Scientist: How does this starting antibody Fv sit on its target, a heavy-metal-associated domain-containing protein from Pseudomonadota?

Starting design: VH: QVQLLESGGGLVQPGGSLRLSCAASGFTFSDYGLSWVRQAPGKGLEWVSGIFPGGGPTYYADSVKGRFTISRDNSKNTLYLQMNSLRAEDTAVYYCARDSEGSPSFSESGYWGQGTLVTVSS VL: QSVLTQPPSASGTPGQRVTISCSGSSSKFASRYISWYQQLPGTAPKLLIYKDDERPSGVPDRFSGSKSGTSASLAISGLQSEDEADYYCSALDVSTITVVFGGGTKLTVL

Target: MTDGAENKVTLKVEGMTCGHCVGRVQKALDAAPGVISAKVDLDSGTAEISYGAETDIAKLAEIVTESGYPAQAA

Co-folded model of the target and the binder:
């Protein structure tokens, strides 16, 4: 029995202006409990996140915001 | 070694304006989020405003939105709060705060100044 | 905007363990990071706990944080007279990107 249904969210992430910014956001998401995968995109200013039951959208937005880049669900 | 020193408090009449400053040292100023937190006499803490690293986005509590403006001058390592249309309920000690180590936002305030008193009275 | 509710007071005797609660009105409270601050009389607040249960350098391990359901707790073990202070919980409201403090708890050491 798998409870591995993936949830996905796209966060709008403000203030990312360079590769260092993307790296900080990506690193914060890769370390976050419950994140399956994350794709941070500088050009669109977004993070596409697949996640499991250990986390939720508000927590993911909080994690990215705390890395220095305010984030909200798109 | 992190230091935050507020100044610019004082007595002002309702409807008046005042600008607070917070001089920062001991860290790379532009790398951190900063905030203003106030405390009315005998009351609890109230977050007022925050600004993200660099020249980042600014955010305000509803109680001050439209009247107060947070800004920073990274070349002078100084945070500002411009307070307009002051009211008696704005009377408080105003603290400058920086986020905690490794969290460059304003969600957690790891370093605080000693505060500056603003009194709004006729 | 989120509201964080704390009891207005708490008390204990030296050596005891006391807890101070912080409850949220949001259905997502369990997933939010809670911070705790200590404010000694006449001083600026000091960060005591962040990210629910982490201590900054220099904070004694007799201070601990936990969170379960819609409630978070600050625990102080081995209570000392210098722990007499006001204590505040805090969280980020992610929808507005604003910070909310609880109303504060005055701890008296008897």
């Amino acid at each position: 029995m798998t409870d591995g249904a993936e949830n996905k969210v796209t966060l709008k992430v403000e203030g990312m202006t360079c590769g260092h910014c993307v790296g900080r956001v990506q690193k914060a998401l890769d370390a976050a409990p419950g994140v399956i995968s994350a794709k941070v995109d500088l050009d669109s200013g977004t993070a596409e996140i697949s996640y499991g039951a250990e986390t939720d959208i508000a927590k993911l937005a909080e994690i990215v915001t705390e890395s220095g880049y305010p984030a909200q669900a798109a | 070694q992190v230091q935050l020193l507020e100044s610019g408090g004082g007595l002002v009449q309702p409807g008046g304006s005042l600008r607070l400053s917070c001089a920062a040292s001991g860290f790379t100023f532009s790398d951190y989020g900063l905030s203003w937190v106030r405390q009315a006499p005998g009351k609890g803490l109230e977050w007022v405003s925050g600004i993200f690293p660099g020249g980042g986005p600014t955010y305000y509590a509803d109680s001050v939105k439209g009247r107060f403006t947070i800004s920073r001058d990274n070349s002078k390592n100084t945070l500002y709060l411009q307070m307009n249309s002051l009211r008696a309920e704005d009377t408080a000690v105003y603290y400058c705060a920086r986020d905690s180590e490794g969290s460059p936002s304003f969600s957690e305030s790891g370093y605080w100044g000693q505060g500056t008193l603003v009194t709004v009275s006729s | 905007q989120s509201v964080l509710t704390q009891p207005p007071s708490a008390s204990g005797t030296p050596g005891q363990r006391v807890t101070i609660s912080c409850s949220g009105s949001s259905s997502k409270f369990a997933s939010r990071y809670i911070s705790w601050y200590q404010q000694l009389p006449g001083t600026a607040p000091k960060l005591l706990i962040y990210k629910d249960d982490e201590r900054p350098s220099g904070v004694p391990d007799r201070f601990s944080g936990s969170k379960s359901g819609t409630s978070a707790s600050l625990a102080i073990s081995g209570l000392q007279s210098e722990d007499e202070a006001d204590y505040y919980c805090s969280a980020l409201d992610v929808s507005t990107i604003t910070v909310v403090f609880g109303g504060g708890t005055k701890l008296t050491v008897l």

Colleague: Every structure and outcome here is a prediction, not an experimental result. Numbering is sequential along each chain, with HC for the binder's heavy chain and LC for its light chain.

The Fv covers a target helix and the loop after it. LC Tyr33 lies against target Lys59, Glu62 and Glu66, while HC Phe52, Pro57 and Tyr59 and LC Ile97 gather around target Pro70. CDR-H3 meets the helix's end at target Glu66 and Ser67.

Scientist: Is HC E108R likely to gain or lose affinity?

Colleague: It is predicted to gain affinity. HC Glu108, in CDR-H3, puts a negative charge beside target Glu66. Arginine rests against that glutamate and forms a salt bridge, probably turning repulsion into attraction. The edit is kept.

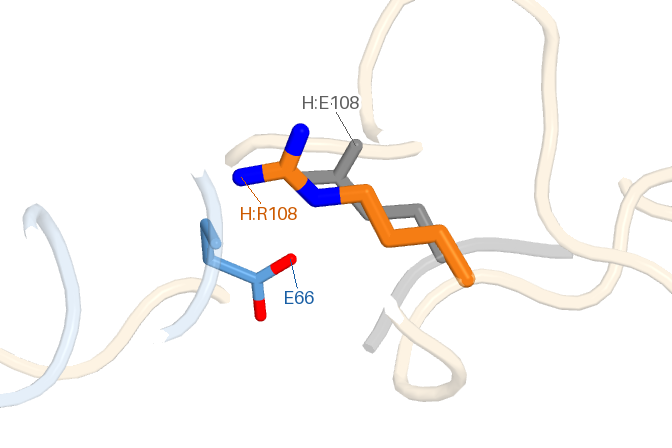
HC E108R beside target Glu66, with the old side chain gray, the new one orange and the target blue. In every panel, a dashed line is a polar contact in that particular model; the text follows the consensus of the predictions, so the two can differ.

Scientist: Would HC D99Y be preferred over the best design so far?

Colleague: No, predicted binding is about the same, so aspartate stays. HC Asp99, in CDR-H3, now lies near target Glu66. Tyrosine removes that like charge but only grazes the glutamate, so it may offer little in return.

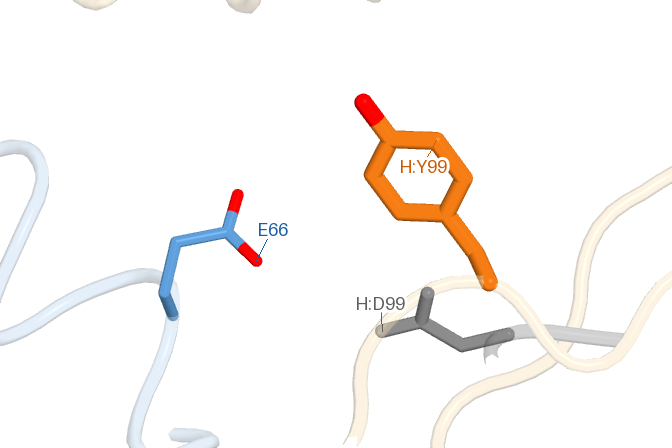
HC D99Y beside target Glu66.

Scientist: Consider HC F106Y. Does it raise, lower or preserve binding?

Colleague: It preserves predicted binding and is not adopted. Neither ring at this CDR-H3 position contacts the target consistently, so the added hydroxyl apparently finds no partner.

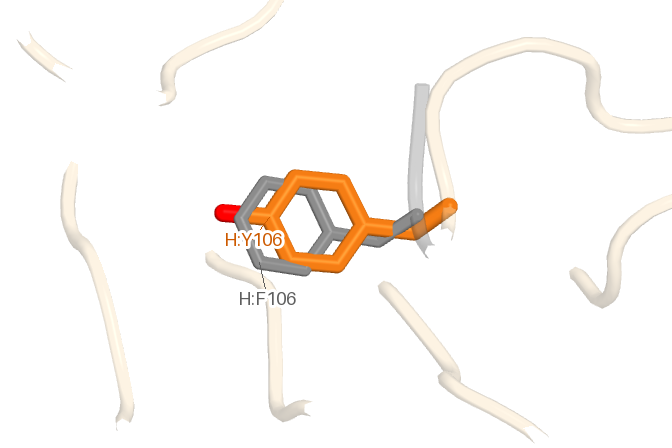
HC F106Y, with no target residue near enough to draw.

Scientist: Would swapping to LC Y33F+I97L improve our hit?

Colleague: No, it is a large predicted setback. LC Tyr33, in CDR-L1, touches target Glu62 and shares a backbone hydrogen bond with it. LC Ile97, in CDR-L3, nestles against target Thr65, Pro70 and Gln72. Both edits look conservative, yet the variant cannot be placed reliably, and this pair alone cannot show which matters.

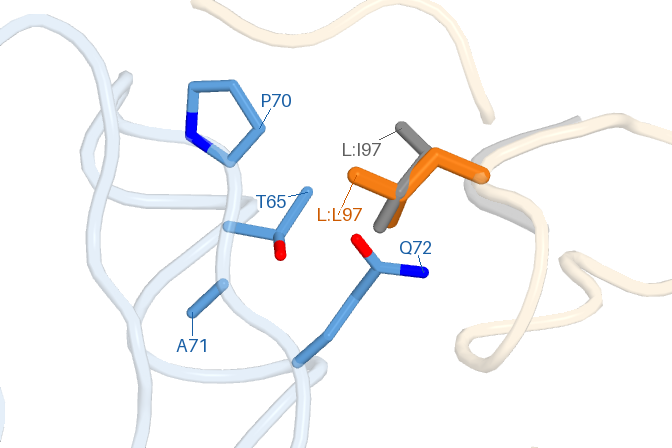
LC I97L among target Thr65, Pro70, Ala71 and Gln72.

Scientist: Does HC P53L+S105D with LC S31T make the binder more or less effective?

Colleague: Far less effective, by prediction, with no dependable pose. Beforehand, HC Pro53 in CDR-H2 skims target Gly68, HC Ser105 hydrogen-bonds to target Glu66, and LC Ser31 to target Asp56 and Lys59. The new aspartate may repel target Glu66, but the other edits could contribute.

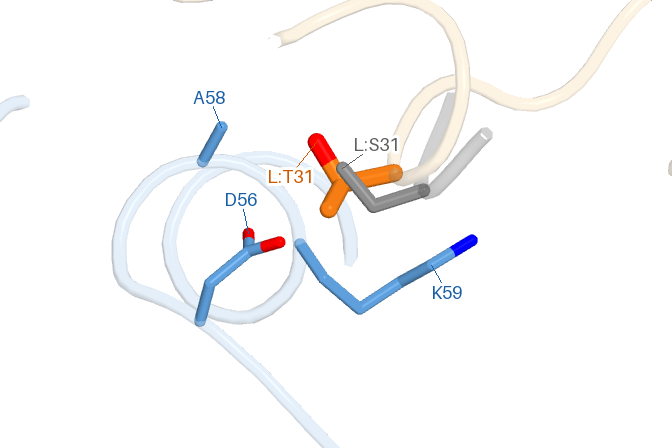
LC S31T laid onto the earlier pose, near target Asp56, Ala58 and Lys59.

Scientist: Is HC S103A+S107R with LC Y33D likely to gain or lose affinity?

Colleague: It is expected to lose a great deal. Both HC serines hydrogen-bond to target Glu66, and LC Tyr33 leans on target Glu62. No clear binding arrangement emerges afterwards. Losing the serine hydroxyls, crowding in an arginine or bringing an acid to this acidic helix could each be responsible.

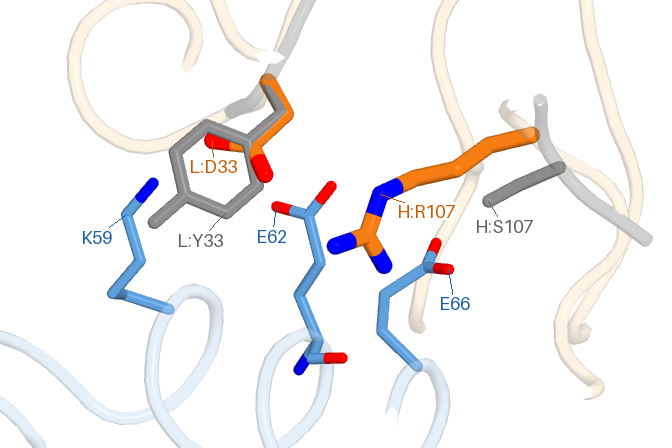
HC S107R and LC Y33D laid onto the earlier pose, near target Lys59, Glu62 and Glu66.

Scientist: Would LC I97D be preferred over the best design so far?

Colleague: No, its predicted binding is far worse, and its placement uncertain. Isoleucine fits against target Thr65, Pro70 and Gln72. Aspartate probably gives up that nonpolar packing and pays to bury a charge.

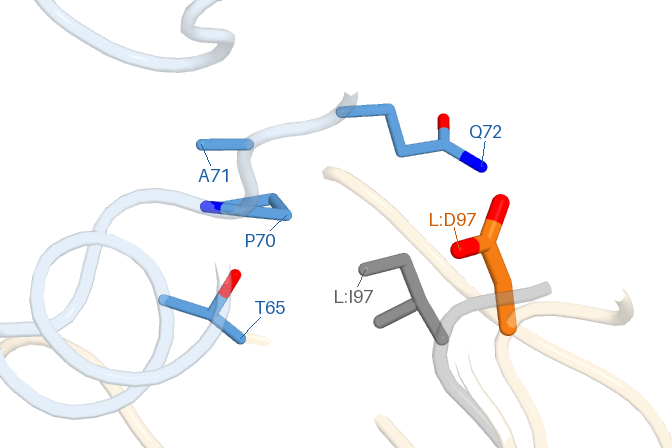
LC I97D laid onto the earlier pose, among target Thr65, Pro70, Ala71 and Gln72.

Scientist: Consider LC I97L alone. Does it raise, lower or preserve binding?

Colleague: It sharply lowers predicted binding, leaving no trustworthy pose. Leucine is similarly hydrophobic but branches farther from the backbone, so shape seems to matter beside target Pro70. This edit could by itself account for the loss with LC Y33F+I97L.

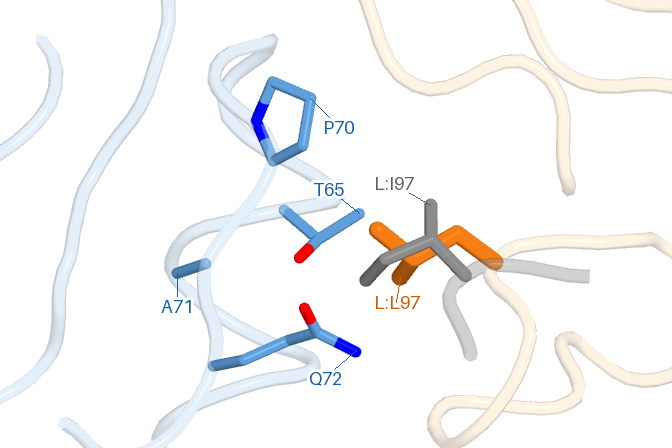
LC I97L beside target Thr65, Pro70, Ala71 and Gln72.

Scientist: Would swapping to HC P57Y with LC V94L improve our hit?

Colleague: No, it is a major computed setback. HC Pro57, in CDR-H2, contacts target Glu14 and Pro70, while LC Val94, in CDR-L3, meets target Ala58 and Glu62. Both replacements are larger and may not fit, though without a reliable pose or separate variants neither can be blamed.

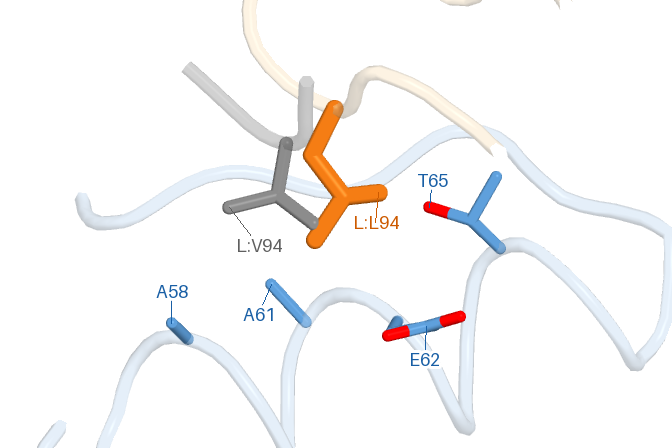
LC V94L near target Ala58, Ala61, Glu62 and Thr65.

Scientist: Does LC Y33N make the binder more or less effective?

Colleague: More effective, by prediction, and it joins HC E108R. Asparagine keeps tyrosine's contacts with target Glu62 and adds hydrogen bonds to target Lys59, Glu62 and Glu66. An amide both donates and accepts, which plausibly suits these mixed charges. Nearby, target Glu66 gains packing from HC Ser107 and is clear of HC Asp99, though it loses its bond to HC Ser105.

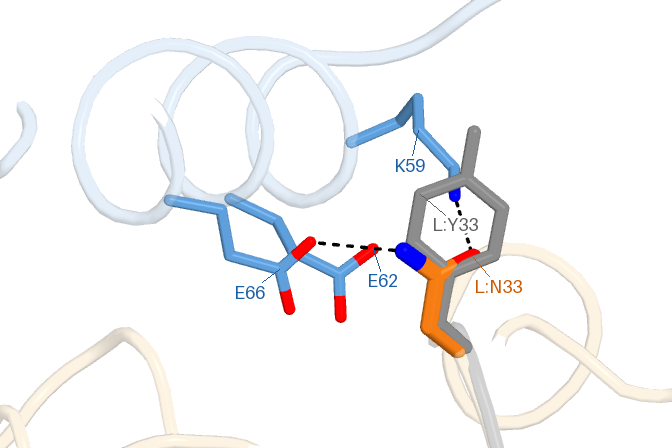
LC Y33N beside target Lys59, Glu62 and Glu66.

Scientist: Is HC P57S with LC N33F likely to gain or lose affinity?

Colleague: It is predicted to lose affinity. HC Ser57 trades contact with target Pro70 for a hydrogen bond to target Glu14. LC Phe33 trades the amide's bonds for packing against target Lys59, Glu62 and Ile63. Either exchange might be costly, even though HC Arg108 gains a salt bridge to target Glu62.

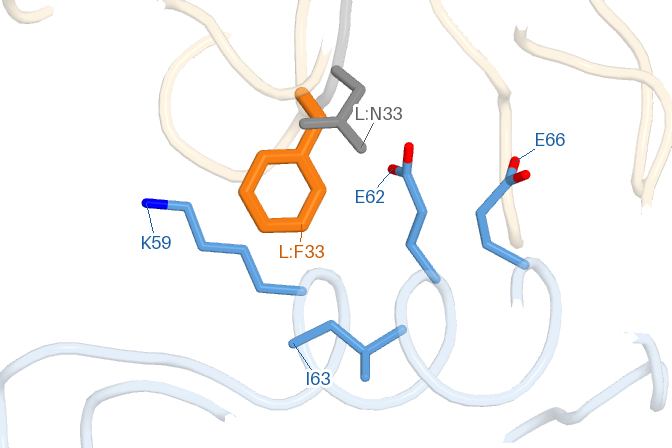
LC N33F beside target Lys59, Glu62, Ile63 and Glu66.

Scientist: Would LC R32K be preferred over the best design so far?

Colleague: No, it is predicted to bind worse. LC Arg32, in CDR-L1, merely brushes target Lys59 and Glu62, and lysine brushes only the latter. However, LC Ser31 and Asn33 each lose a hydrogen bond to target Lys59, suggesting that arginine helps position its neighbours.

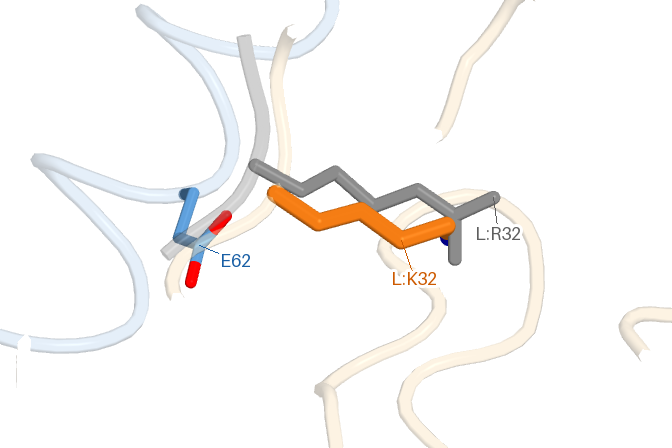
LC R32K near target Glu62.

Scientist: Consider HC P104L+S105G. Does it raise, lower or preserve binding?

Colleague: It raises predicted binding, and both CDR-H3 edits are kept. HC Leu104 retains proline's contact with target Ser67 and adds a backbone-to-backbone hydrogen bond with target Glu66, while HC Gly105 largely gives up serine's packing there. Replacing proline frees a backbone NH and glycine adds flexibility, so the loop may settle better, but their contributions cannot be separated. LC Leu92 and Val94 also gain helix contacts, while LC Asn33 loses some hydrogen bonds.

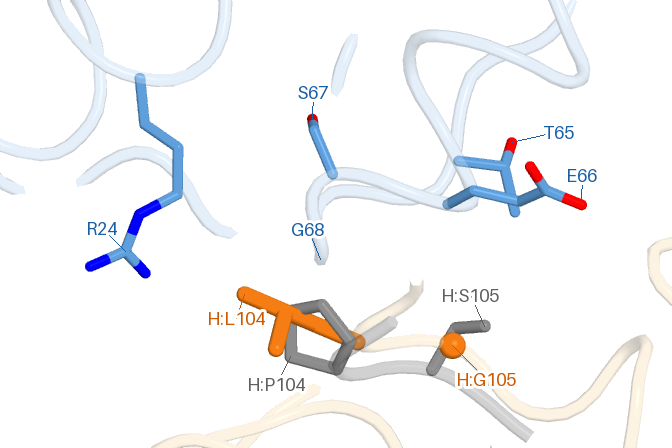
HC P104L+S105G near target Arg24, Thr65, Glu66, Ser67 and Gly68.

Scientist: Would swapping to HC P53R with LC N33F+I97M improve our hit?

Colleague: Yes, it is a predicted improvement, and all three carry forward. HC Pro53 touches target Gly68, whereas arginine reaches target Tyr69, despite approaching the positive target Arg24. LC Phe33 replaces a hydrogen bond to target Glu62 with packing across target Lys59, Glu62 and Ile63. LC Ile97 by now rests on target Gln72, while methionine lies against target Thr65, Pro70 and Ala71, perhaps because an unbranched chain adapts where leucine cannot. No edit earns sole credit, especially as LC N33F also appears in a losing variant.

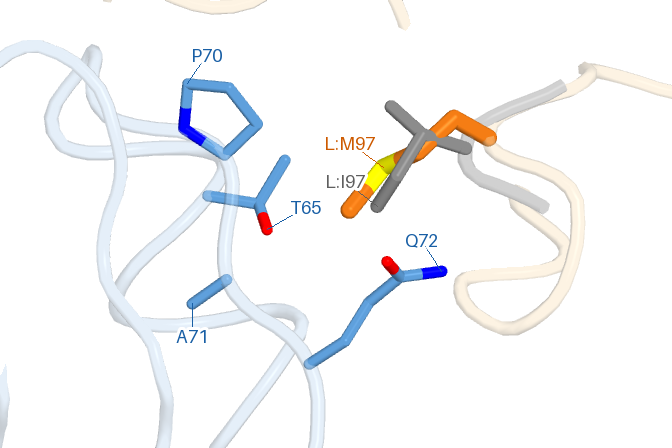
LC I97M among target Thr65, Pro70, Ala71 and Gln72.

Scientist: Does HC F52P+R53K+P57A make the binder more or less effective?

Colleague: Much less effective, as modelled, with no settled pose. In CDR-H2, HC Phe52 covers target Thr65 and Pro70, HC Arg53 meets target Tyr69, and HC Pro57 touches target Pro70. Shrinking all three may strip away that packing, and the new proline could distort the loop.

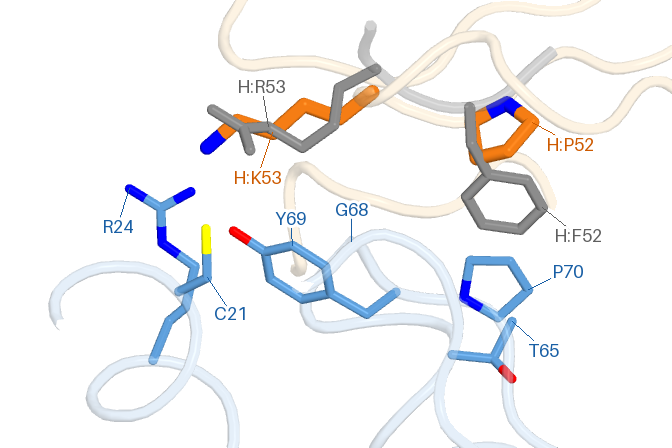
HC F52P+R53K laid onto the earlier pose, near target Arg24, Thr65, Tyr69 and Pro70.

Scientist: Is LC D52G likely to gain or lose affinity?

Colleague: It is predicted to lose heavily, and its placement becomes unclear. LC Asp52, in CDR-L2, has no consistent target contact, so the contacts do not explain this. Glycine might loosen the loop.

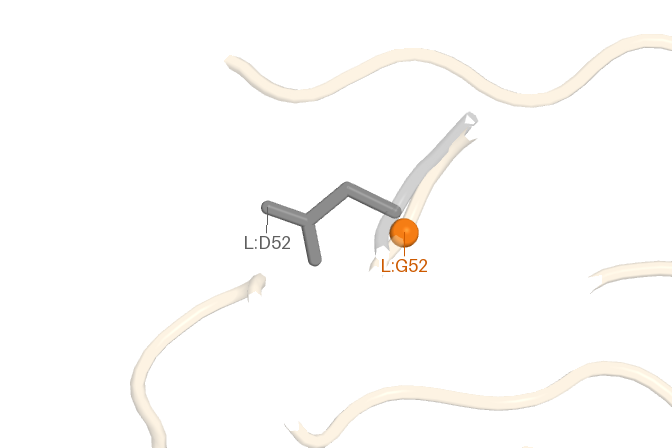
LC D52G laid onto the earlier pose, with no target residue near enough to draw.

Scientist: Would HC F52L+R108N with LC F33I be preferred over the best design so far?

Colleague: No, it is expected to bind far worse, and no convincing pose appears. The edits remove the HC Phe52 ring from target Thr65 and Pro70, the LC Phe33 ring from the helix, and the HC Arg108 salt bridge, now with target Glu62. Any of these losses could matter.

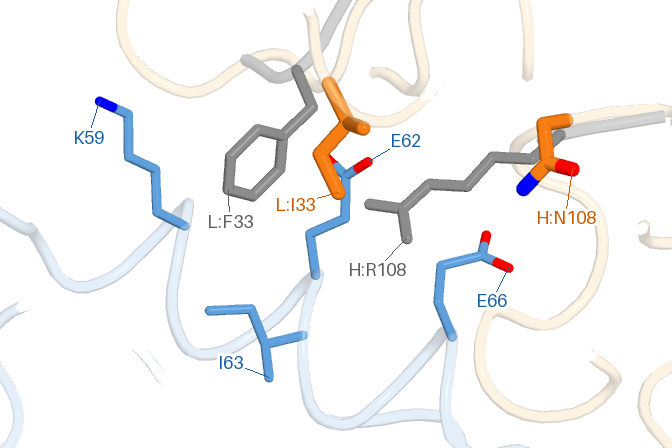
LC F33I and HC R108N laid onto the earlier pose, near target Lys59, Glu62, Ile63 and Glu66.

Scientist: Which design is best overall?

Colleague: The one carrying HC P53R+P104L+S105G+E108R and LC Y33F+I97M. It is predicted to bind far better than the start, with a confidently modelled interface.

Final design: VH: QVQLLESGGGLVQPGGSLRLSCAASGFTFSDYGLSWVRQAPGKGLEWVSGIFRGGGPTYYADSVKGRFTISRDNSKNTLYLQMNSLRAEDTAVYYCARDSEGSLGFSRSGYWGQGTLVTVSS VL: QSVLTQPPSASGTPGQRVTISCSGSSSKFASRFISWYQQLPGTAPKLLIYKDDERPSGVPDRFSGSKSGTSASLAISGLQSEDEADYYCSALDVSTMTVVFGGGTKLTVL

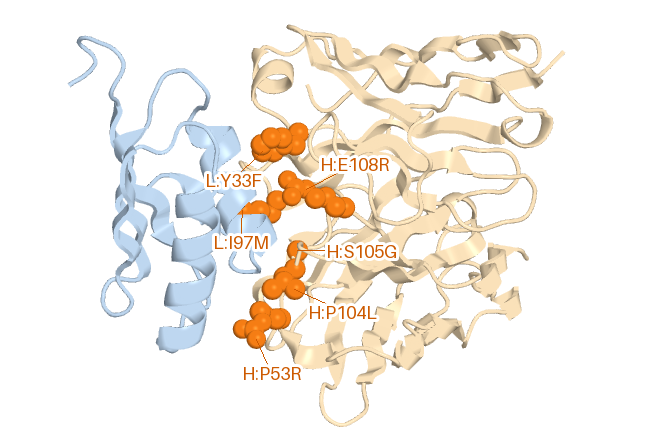
The final complex, with the target pale blue, the binder pale orange and side chains that differ from the start as orange spheres.

Scientist: What does this target want from a binder?

Colleague: The predictions favor positive charge and hydrogen-bond donors facing target Glu62 and Glu66: arginine at HC 108, serines at HC 103 and 107, and the backbone of HC Leu104 and Gly105. LC 33 can meet the same helix with asparagine's amide or, alongside suitable edits, phenylalanine's ring. Around target Thr65 and Pro70, they favor closely fitted nonpolar side chains: HC Phe52, HC Pro57, and methionine or isoleucine at LC 97.

They argue against leucine or aspartate at LC 97, lysine at LC 32 and glycine at LC 52, so even conservative or peripheral edits deserve care. More tentatively, since those edits come in groups, they discourage adding acids near the target's helix glutamates or shrinking the side chains around target Pro70.